# Shaping a minibinder for a Nocardioides DUF6573 protein

Our target is a DUF6573 family protein from an unclassified Nocardioides. Its site pairs a helical face, carrying tryptophans and arginines, with neighbouring strands and an acidic loop.

Target sequence: MRQSTITEGGEAAMTDLTDLFGEPIAVYTMTDALADGTLVDAGDLARDLFTWQVLLTAGAWADCVAWSEEDSEHTGAYGQSETGRLWDVLWMTFVAIRRTPRAAGDEQVKVELYRISTTAERALEPEPEKIELKAVVALHDDGTPVLVISLPEED

Our starting binder, 76 residues long: MRSLSKDGLEISARRSEDGSRIEVDVTYRENGRTRKRSYSINVDFAEELERLFDAVEKKDFRGLTGLRSLLTLAEQ

A model of the two together, with the target as the first chain:
């Protein structure tokens, strides 16, 4: 997901905007999103599969990666971990990218995976549930390409 | 084609007689019970399966669900 740039001010006629106007353009950057947790760096685990930095949105992280002891108790899935869940996301993203034909104009790759939902009913063998994510190529603030994994409705 | 046993997980894969499929058997333990699942997947997924085997051998692979995701999507 690419961050939006919000521009305010500057529609008035000015002879020297720097000296007279002084109002900065408000810019929300990828660095800002990483700093405030809106994006989460997949970290070194992604380097096993990708040469680019890989980021997840907070929503994708919360749904598919995050896992607490309370989640284990609630669902009965005691073998889950954030590392294993993150690997599953990265792995299935890798598979999806390799296997998705791209038509002209396609900028997103649909990713399907199964994960045990944190809201799953407690069971002796909790059933994994399918979820769709998307993977999009974006540019970091320095122009470096990154891969962003998000929920389908996030734009 | 390949078999692997690690940390209570057993995976074996072989080509079908006509070569068009890969037959994958997975055995794992859960809550003290041995469980088995079998898949017949499209041979076009051979490279992805090989990488999965490599990942299981080289890293602390903890998720049965990632294996299940690949195999379910490859089965047709």
């Amino acid at each position: 997901m690419r961050q939006s740039t919000i521009t305010e001010g500057g529609e008035a006629a000015m002879t020297d905007l720097t000296d007279l106007f002084g109002e900065p353009i408000a810019v929300y950057t990828m660095t800002d999103a990483l700093a405030d947790g809106t994006l989460v760096d997949a970290g070194d685990l992604a380097r096993d599969l990708f040469t680019w930095q890989v980021l997840l949105t907070a929503g994708a992280w919360a749904d598919c990666v995050a896992w607490s002891e309370e989640d284990s108790e609630h669902t009965g899935a005691y073998g889950q971990s954030e590392t294993g869940r993150l690997w599953d996301v990265l792995w299935m993203t890798f598979v999806a990218i390799r296997r998705t034909p791209r038509a002209a104009g396609d900028e997103q790759v649909k990713v399907e995976l199964y994960r045990i939902s944190t809201t799953a009913e407690r069971a002796l063998e909790p059933e994994p549930e399918k979820i769709e994510l998307k993977a999009v190529v974006a540019l970091h603030d320095d122009g470096t390409p990154v891969l962003v994994i998000s929920l389908p409705e996030e734009d | 084609m390949r078999s692997l046993s690690k940390d209570g997980l057993e995976i074996s894969a072989r080509r079908s007689e006509d070569g068009s499929r890969i037959e994958v058997d997975v055995t794992y333990r859960e809550n003290g019970r041995t469980r088995k699942r079998s898949y017949s997947i499209n041979v076009d997924f051979a490279e992805e399966l090989e990488r999965l085997f490599d990942a299981v051998e080289k890293k602390d692979f903890r998720g049965l669900t990632g294996l299940r995701s690949l195999l379910t999507l490859a089965e047709q």

The binder's first helix lies against target Trp87, Trp91, Arg98 and Arg99. Its second reaches target Asp88 and Tyr114, while its strands meet target Glu125. Every structure and outcome here is computed, not measured.

We compare each mutant with the current lead, initially the starting design. All substitutions are in the binder, as is any residue not marked as the target's.

## Asparagine 31 to serine, glutamate 47 to tryptophan, arginine 62 to glutamate

This mutant comes out far behind in the prediction. Originally, Asn31 hydrogen-bonds to the backbone of target Leu124, Glu47 pairs with target Arg98, and Arg62 only grazes the surface. Losing those polar links may matter, but the mutant cannot be placed reliably.

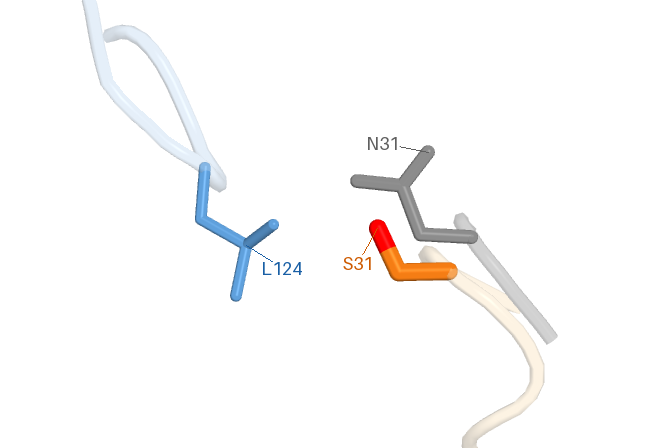
Asparagine 31 to serine, overlaid on the earlier pose near target Leu124, with the old side chain gray, the new orange and the target blue. Dashes in these pictures mark polar contacts in a single prediction; the description keeps to bonds found in a majority of the models.

## Phenylalanine 45 to tyrosine, glutamate 48 to arginine

Together, these are expected to hurt badly. In the current lead, Phe45 rests against target Arg99, and Glu48 forms salt bridges with target Arg98 and Arg99. The new geometry is uncertain, but a third arginine there plausibly turns attraction into repulsion.

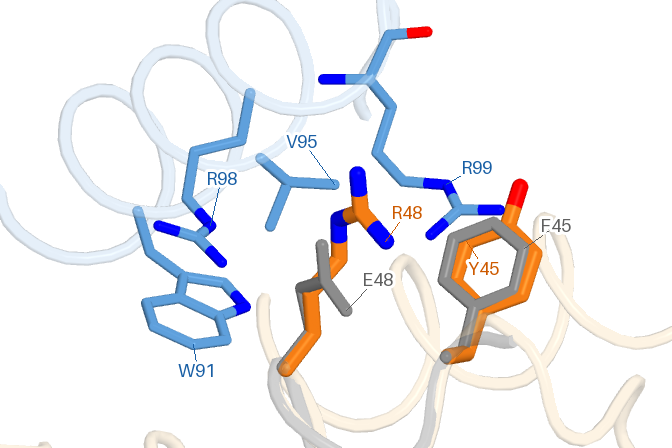
Tyr45 and Arg48, overlaid near target Trp91, Val95, Arg98 and Arg99.

## Leucine 70 to isoleucine

The mutant is predicted to bind worse. Leu70 touches target Trp91 and Val95, whereas isoleucine yields no dependable complex. Branching closer to the backbone may suit this helical position poorly.

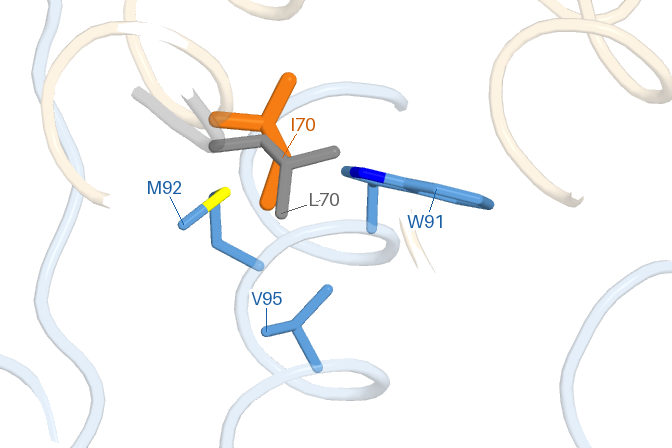
Leucine 70 to isoleucine, beside target Trp91, Met92 and Val95.

## Lysine 59 to serine

Here the prediction hardly moves, so we keep lysine. Serine gives up a salt bridge to target Asp48 and contact with target Trp87, suggesting that Lys59 contributes little overall.

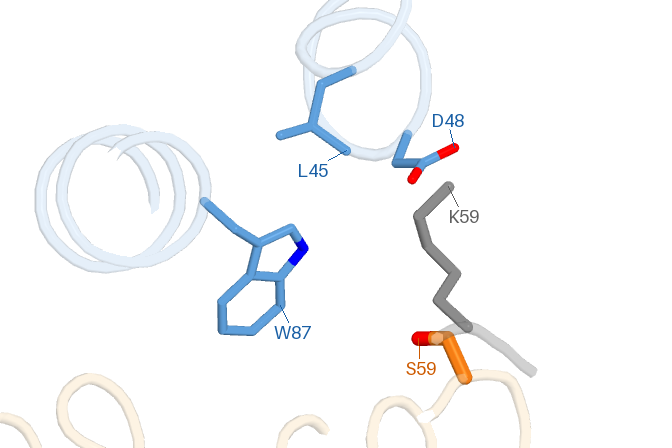
Lysine 59 to serine, beside target Leu45, Asp48 and Trp87.

## Phenylalanine 45 to methionine

With methionine, the design is predicted to bind more weakly. Its placement is unclear, but a flexible chain may be a poor replacement for a flat ring against target Arg99.

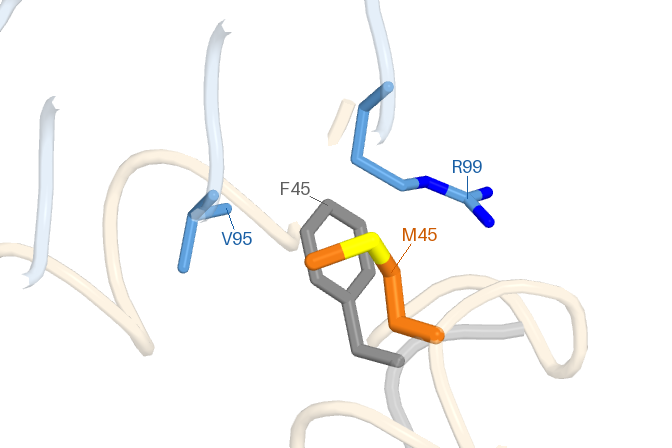
Phenylalanine 45 to methionine, beside target Val95 and Arg99.

## Phenylalanine 45 to glutamine, threonine 65 to tyrosine, leucine 73 to arginine

The prediction puts this trio far behind. It removes the ring beside target Arg99, replaces a small hydrogen-bonding partner of target Asp88, and adds charge where Leu73 skims target Met92. Without a trustworthy complex, we cannot divide the blame.

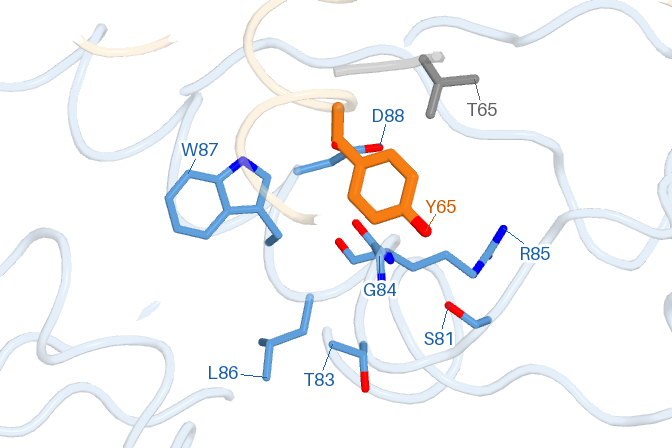
Threonine 65 to tyrosine, overlaid near target Gly84, Trp87 and Asp88.

## Glutamate 47 to tryptophan, glycine 66 to serine

This pair is predicted to bind far worse, and no clear arrangement emerges. Target Arg98 again loses an acidic partner. Gly66 also brings its backbone close enough to hydrogen-bond to target Asp88, so even serine might crowd that spot.

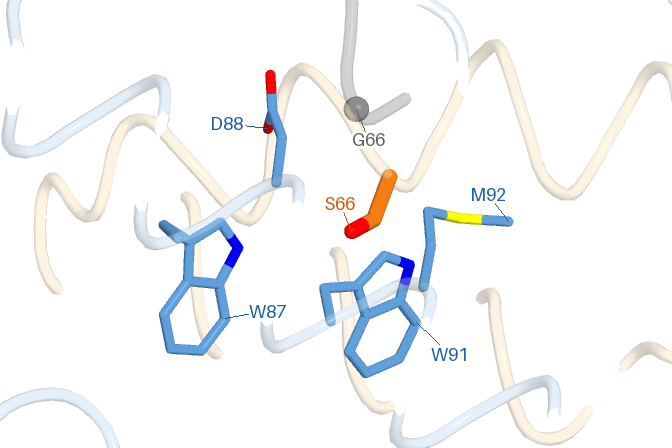
Glycine 66 to serine, overlaid near target Asp88, Trp91 and Met92.

## Aspartate 44 to leucine, glutamate 47 to leucine, leucine 70 to valine

These substitutions are expected to hurt severely. Two acids disappear from beside target Arg98 and Arg99, and valine shortens the reach toward target Trp91. Either could matter, though the new contacts are unresolved.

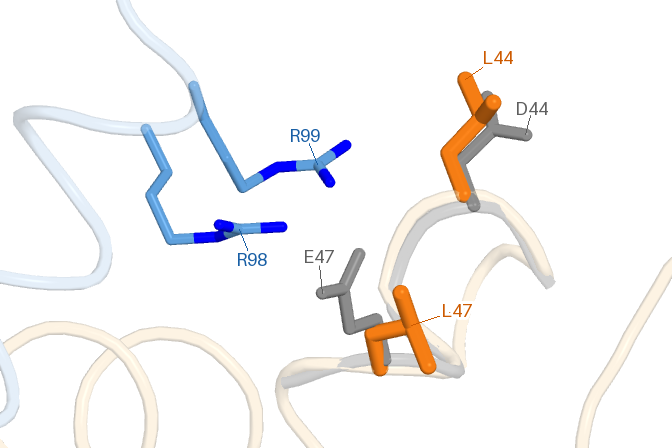
Leu44 and Leu47, overlaid near target Arg98 and Arg99.

## Asparagine 31 to glutamine, threonine 65 to isoleucine, leucine 73 to lysine

Much weaker binding is predicted, with no settled placement. Isoleucine lacks the hydroxyl that Thr65 can offer target Asp88, but the changes near target Leu124 and Glu112 might also contribute.

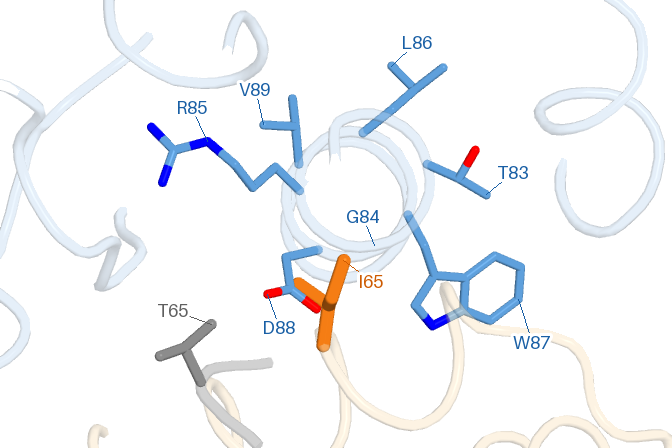
Threonine 65 to isoleucine, overlaid near target Gly84, Trp87 and Asp88.

## Glycine 63 to asparagine

This substitution comes out ahead in the prediction, and the mutant becomes the current lead. Glycine scarcely reaches target Asp88; asparagine lies against it and forms a hydrogen bond. An amide is a natural donor to a carboxylate, which probably explains the gain.

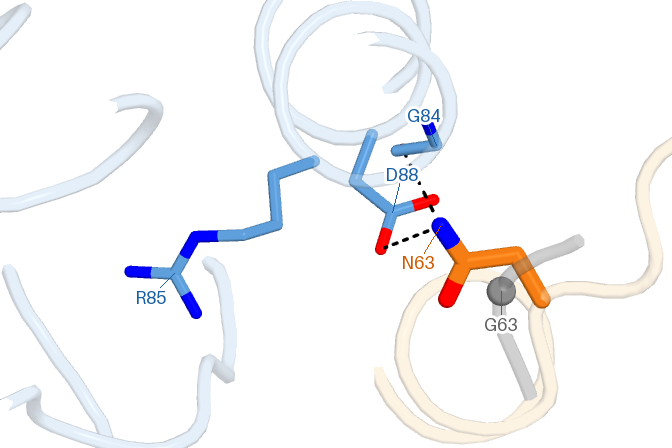
Glycine 63 to asparagine, beside target Gly84, Arg85 and Asp88.

## Phenylalanine 45 to tryptophan, arginine 51 to methionine, leucine 52 to phenylalanine

This mutant is predicted to bind more tightly, and we carry all three forward. Trp45 covers target Val95 as well as Arg99. Met51 stays against target Trp91 and Phe94 while removing a positive charge beside target Arg98. Phe52 spans target Trp87 and Trp91, where leucine reaches only the latter.

Broader packing and less repulsion are likely reasons, though no substitution is isolated. Other contacts shift too: Tyr28 gains a hydrogen bond to target Glu125, while Thr65 loses its bond to target Asp88.

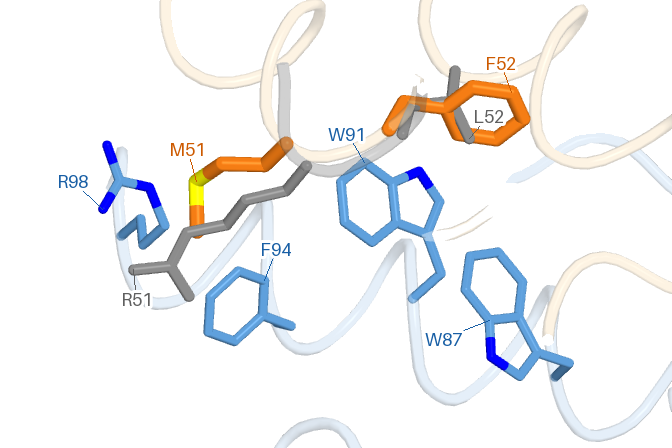
The new Met51 and Phe52, beside target Trp87, Trp91, Phe94 and Arg98.

## Leucine 73 to glutamate

Glutamate here is expected to hurt greatly. Leu73 now leans on target Glu112, so we may be forcing two acids together, although the mutant's geometry is too uncertain to confirm it.

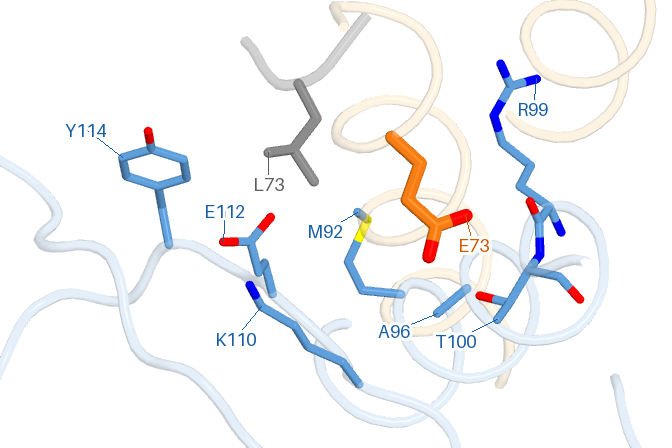
Leucine 73 to glutamate, overlaid near target Met92, Glu112 and Tyr114.

## Glutamate 30 to lysine, glutamate 48 to tyrosine, phenylalanine 52 to tyrosine

In the prediction, this combination falls behind. Lys30 removes a like-charge pairing with target Glu125, and Tyr52 still touches both target tryptophans. Tyr48, however, lies against target Arg98 and Arg99 without glutamate's salt bridges, which may outweigh any benefit.

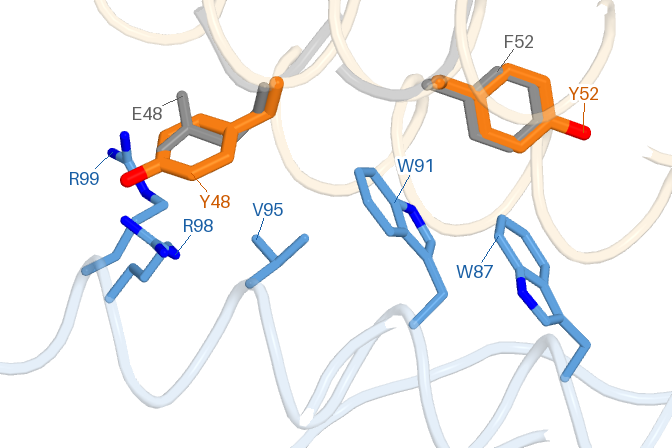
The new Tyr48 and Tyr52, beside target Trp87, Trp91, Arg98 and Arg99.

## Arginine 33 to valine, aspartate 44 to glutamine

The pair is predicted to bind much more weakly, with no reliable complex. Arg33 merely brushes target Leu124, and Asp44 bonds to target Arg99 through its backbone. Those contacts do not explain so large a loss.

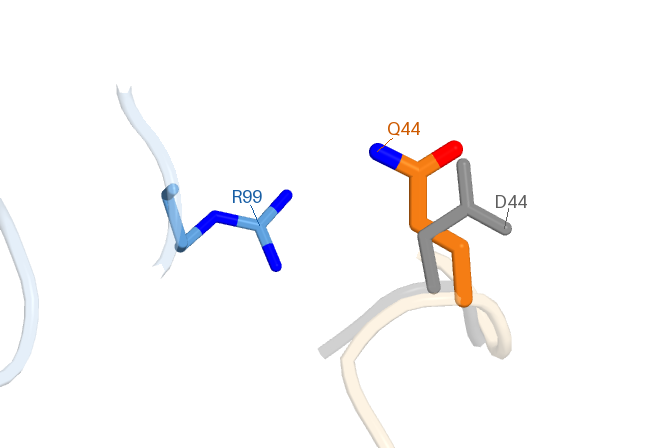
Aspartate 44 to glutamine, overlaid near target Arg99.

## Asparagine 31 to leucine, arginine 33 to alanine, leucine 70 to phenylalanine

Predicted binding stays about level, and the current lead stands. Phe70 adds contact with target Trp91, while Leu31 loses hydrogen bonds to the backbone of target Gly76 and Leu124, and Ala33 makes no lasting contact. Gains and losses may cancel.

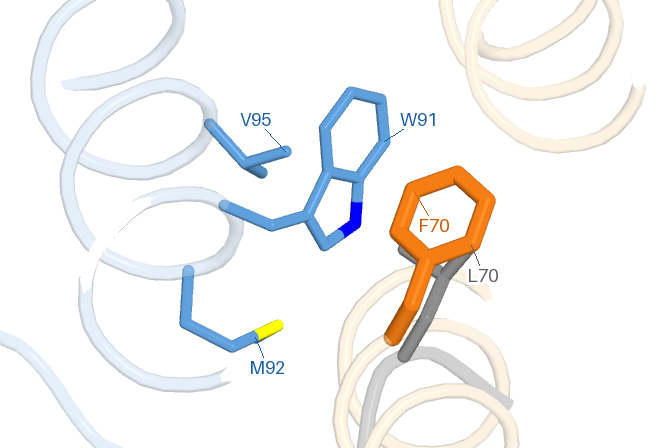
Leucine 70 to phenylalanine, beside target Trp91, Met92 and Val95.

## Arginine 68 to histidine, alanine 74 to serine

These two are expected to help, and both join the current lead. His68 trades a salt bridge with target Glu127 for packing against target Tyr114, while still touching target Pro128. Nearby, Leu73 also reaches that tyrosine, and Thr65 regains its bond to target Asp88. Position 74 makes no persistent contact either way, so histidine seems the likelier cause, though it is not tested alone.

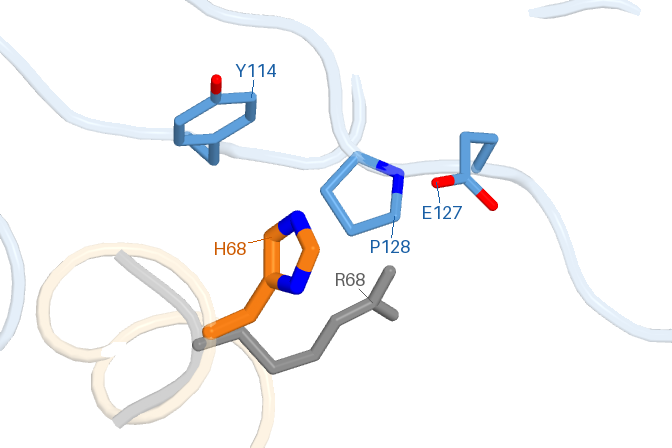
Arginine 68 to histidine, beside target Tyr114, Glu127 and Pro128.

## Arginine 29 to glutamate, leucine 70 to phenylalanine

This mutant is predicted to bind worse. Phe70 gains contact with target Trp91 and Val95, while neither residue at 29 engages the target steadily. Elsewhere, Arg37 loses its salt bridge to target Glu127, and packing against the target's arginines thins. Either substitution may be shifting the fit.

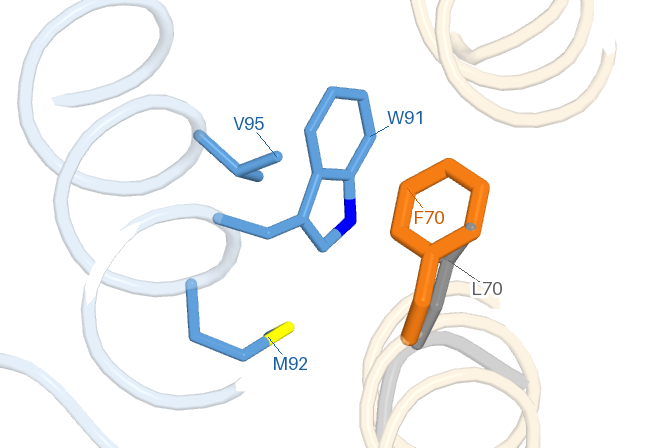
Leucine 70 to phenylalanine, with target Trp91, Met92 and Val95.

## Lysine 59 to leucine

The prediction is essentially unchanged, and lysine stays. Leucine exchanges the salt bridge to target Asp48 for contact with target Trp87. As with serine, that bridge looks dispensable.

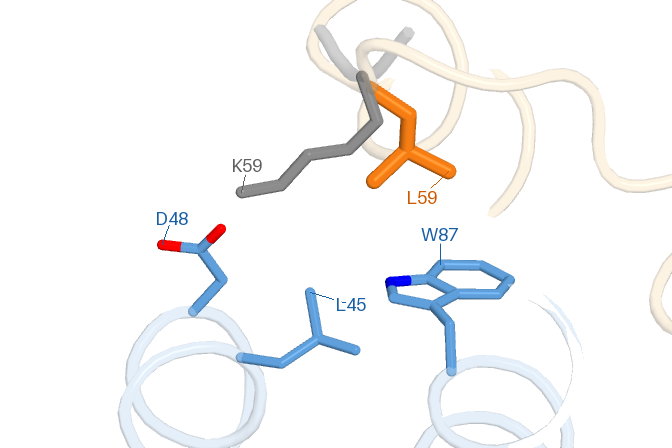
Lysine 59 to leucine, beside target Leu45, Asp48 and Trp87.

## Asparagine 31 to glutamine, phenylalanine 52 to methionine, leucine 70 to arginine

This set lands far behind in the prediction. Gln31 bonds to the backbone of target Leu124, and Arg70 pairs with target Asp88. But Met52 loses target Trp87, and arginine brings charge against target Trp91 and Met92. Lost packing and the cost of shielding that charge from water may exceed the gains.

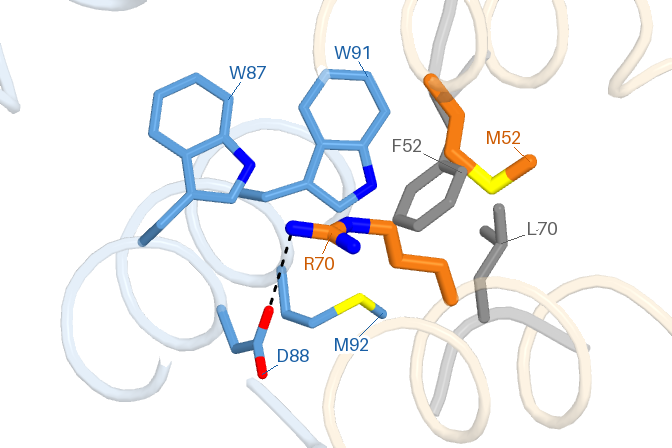
The new Met52 and Arg70, beside target Trp87, Asp88, Trp91 and Met92.

## What this target wants

Our best design is the mutant that adds His68 and Ser74 to the earlier Asn63, Trp45, Met51 and Phe52. It is predicted to bind far better than the start, through a confidently modelled interface.

Final sequence: MRSLSKDGLEISARRSEDGSRIEVDVTYRENGRTRKRSYSINVDWAEELEMFFDAVEKKDFRNLTGLHSLLTLSEQ

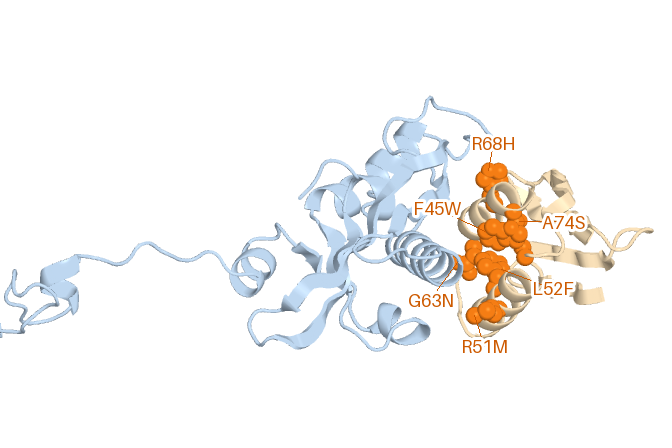
The final complex, with the target pale blue, the binder pale orange and the substituted side chains as orange spheres.

On the helical face, the predictions favor broad, uncharged side chains: Trp45 against target Val95 and Arg99, Met51 against target Trp91 and Phe94, and Phe52 across target Trp87 and Trp91. Beside them, they favor acids at 47 and 48, facing target Arg98 and Arg99.

Around target Asp88, they favor compact hydrogen-bonding residues, Thr65 and Gly66, together with Asn63, which ends up against target Trp87. Target Tyr114 gathers His68, Ser69, Thr72 and Leu73, while position 59 tolerates both replacements tried.

They argue against removing those acids, losing the ring at 45, putting isoleucine or valine at 70, or placing charge at 70 or 73. Many of these lessons come from combined substitutions, so we should hold them more loosely than those tested alone.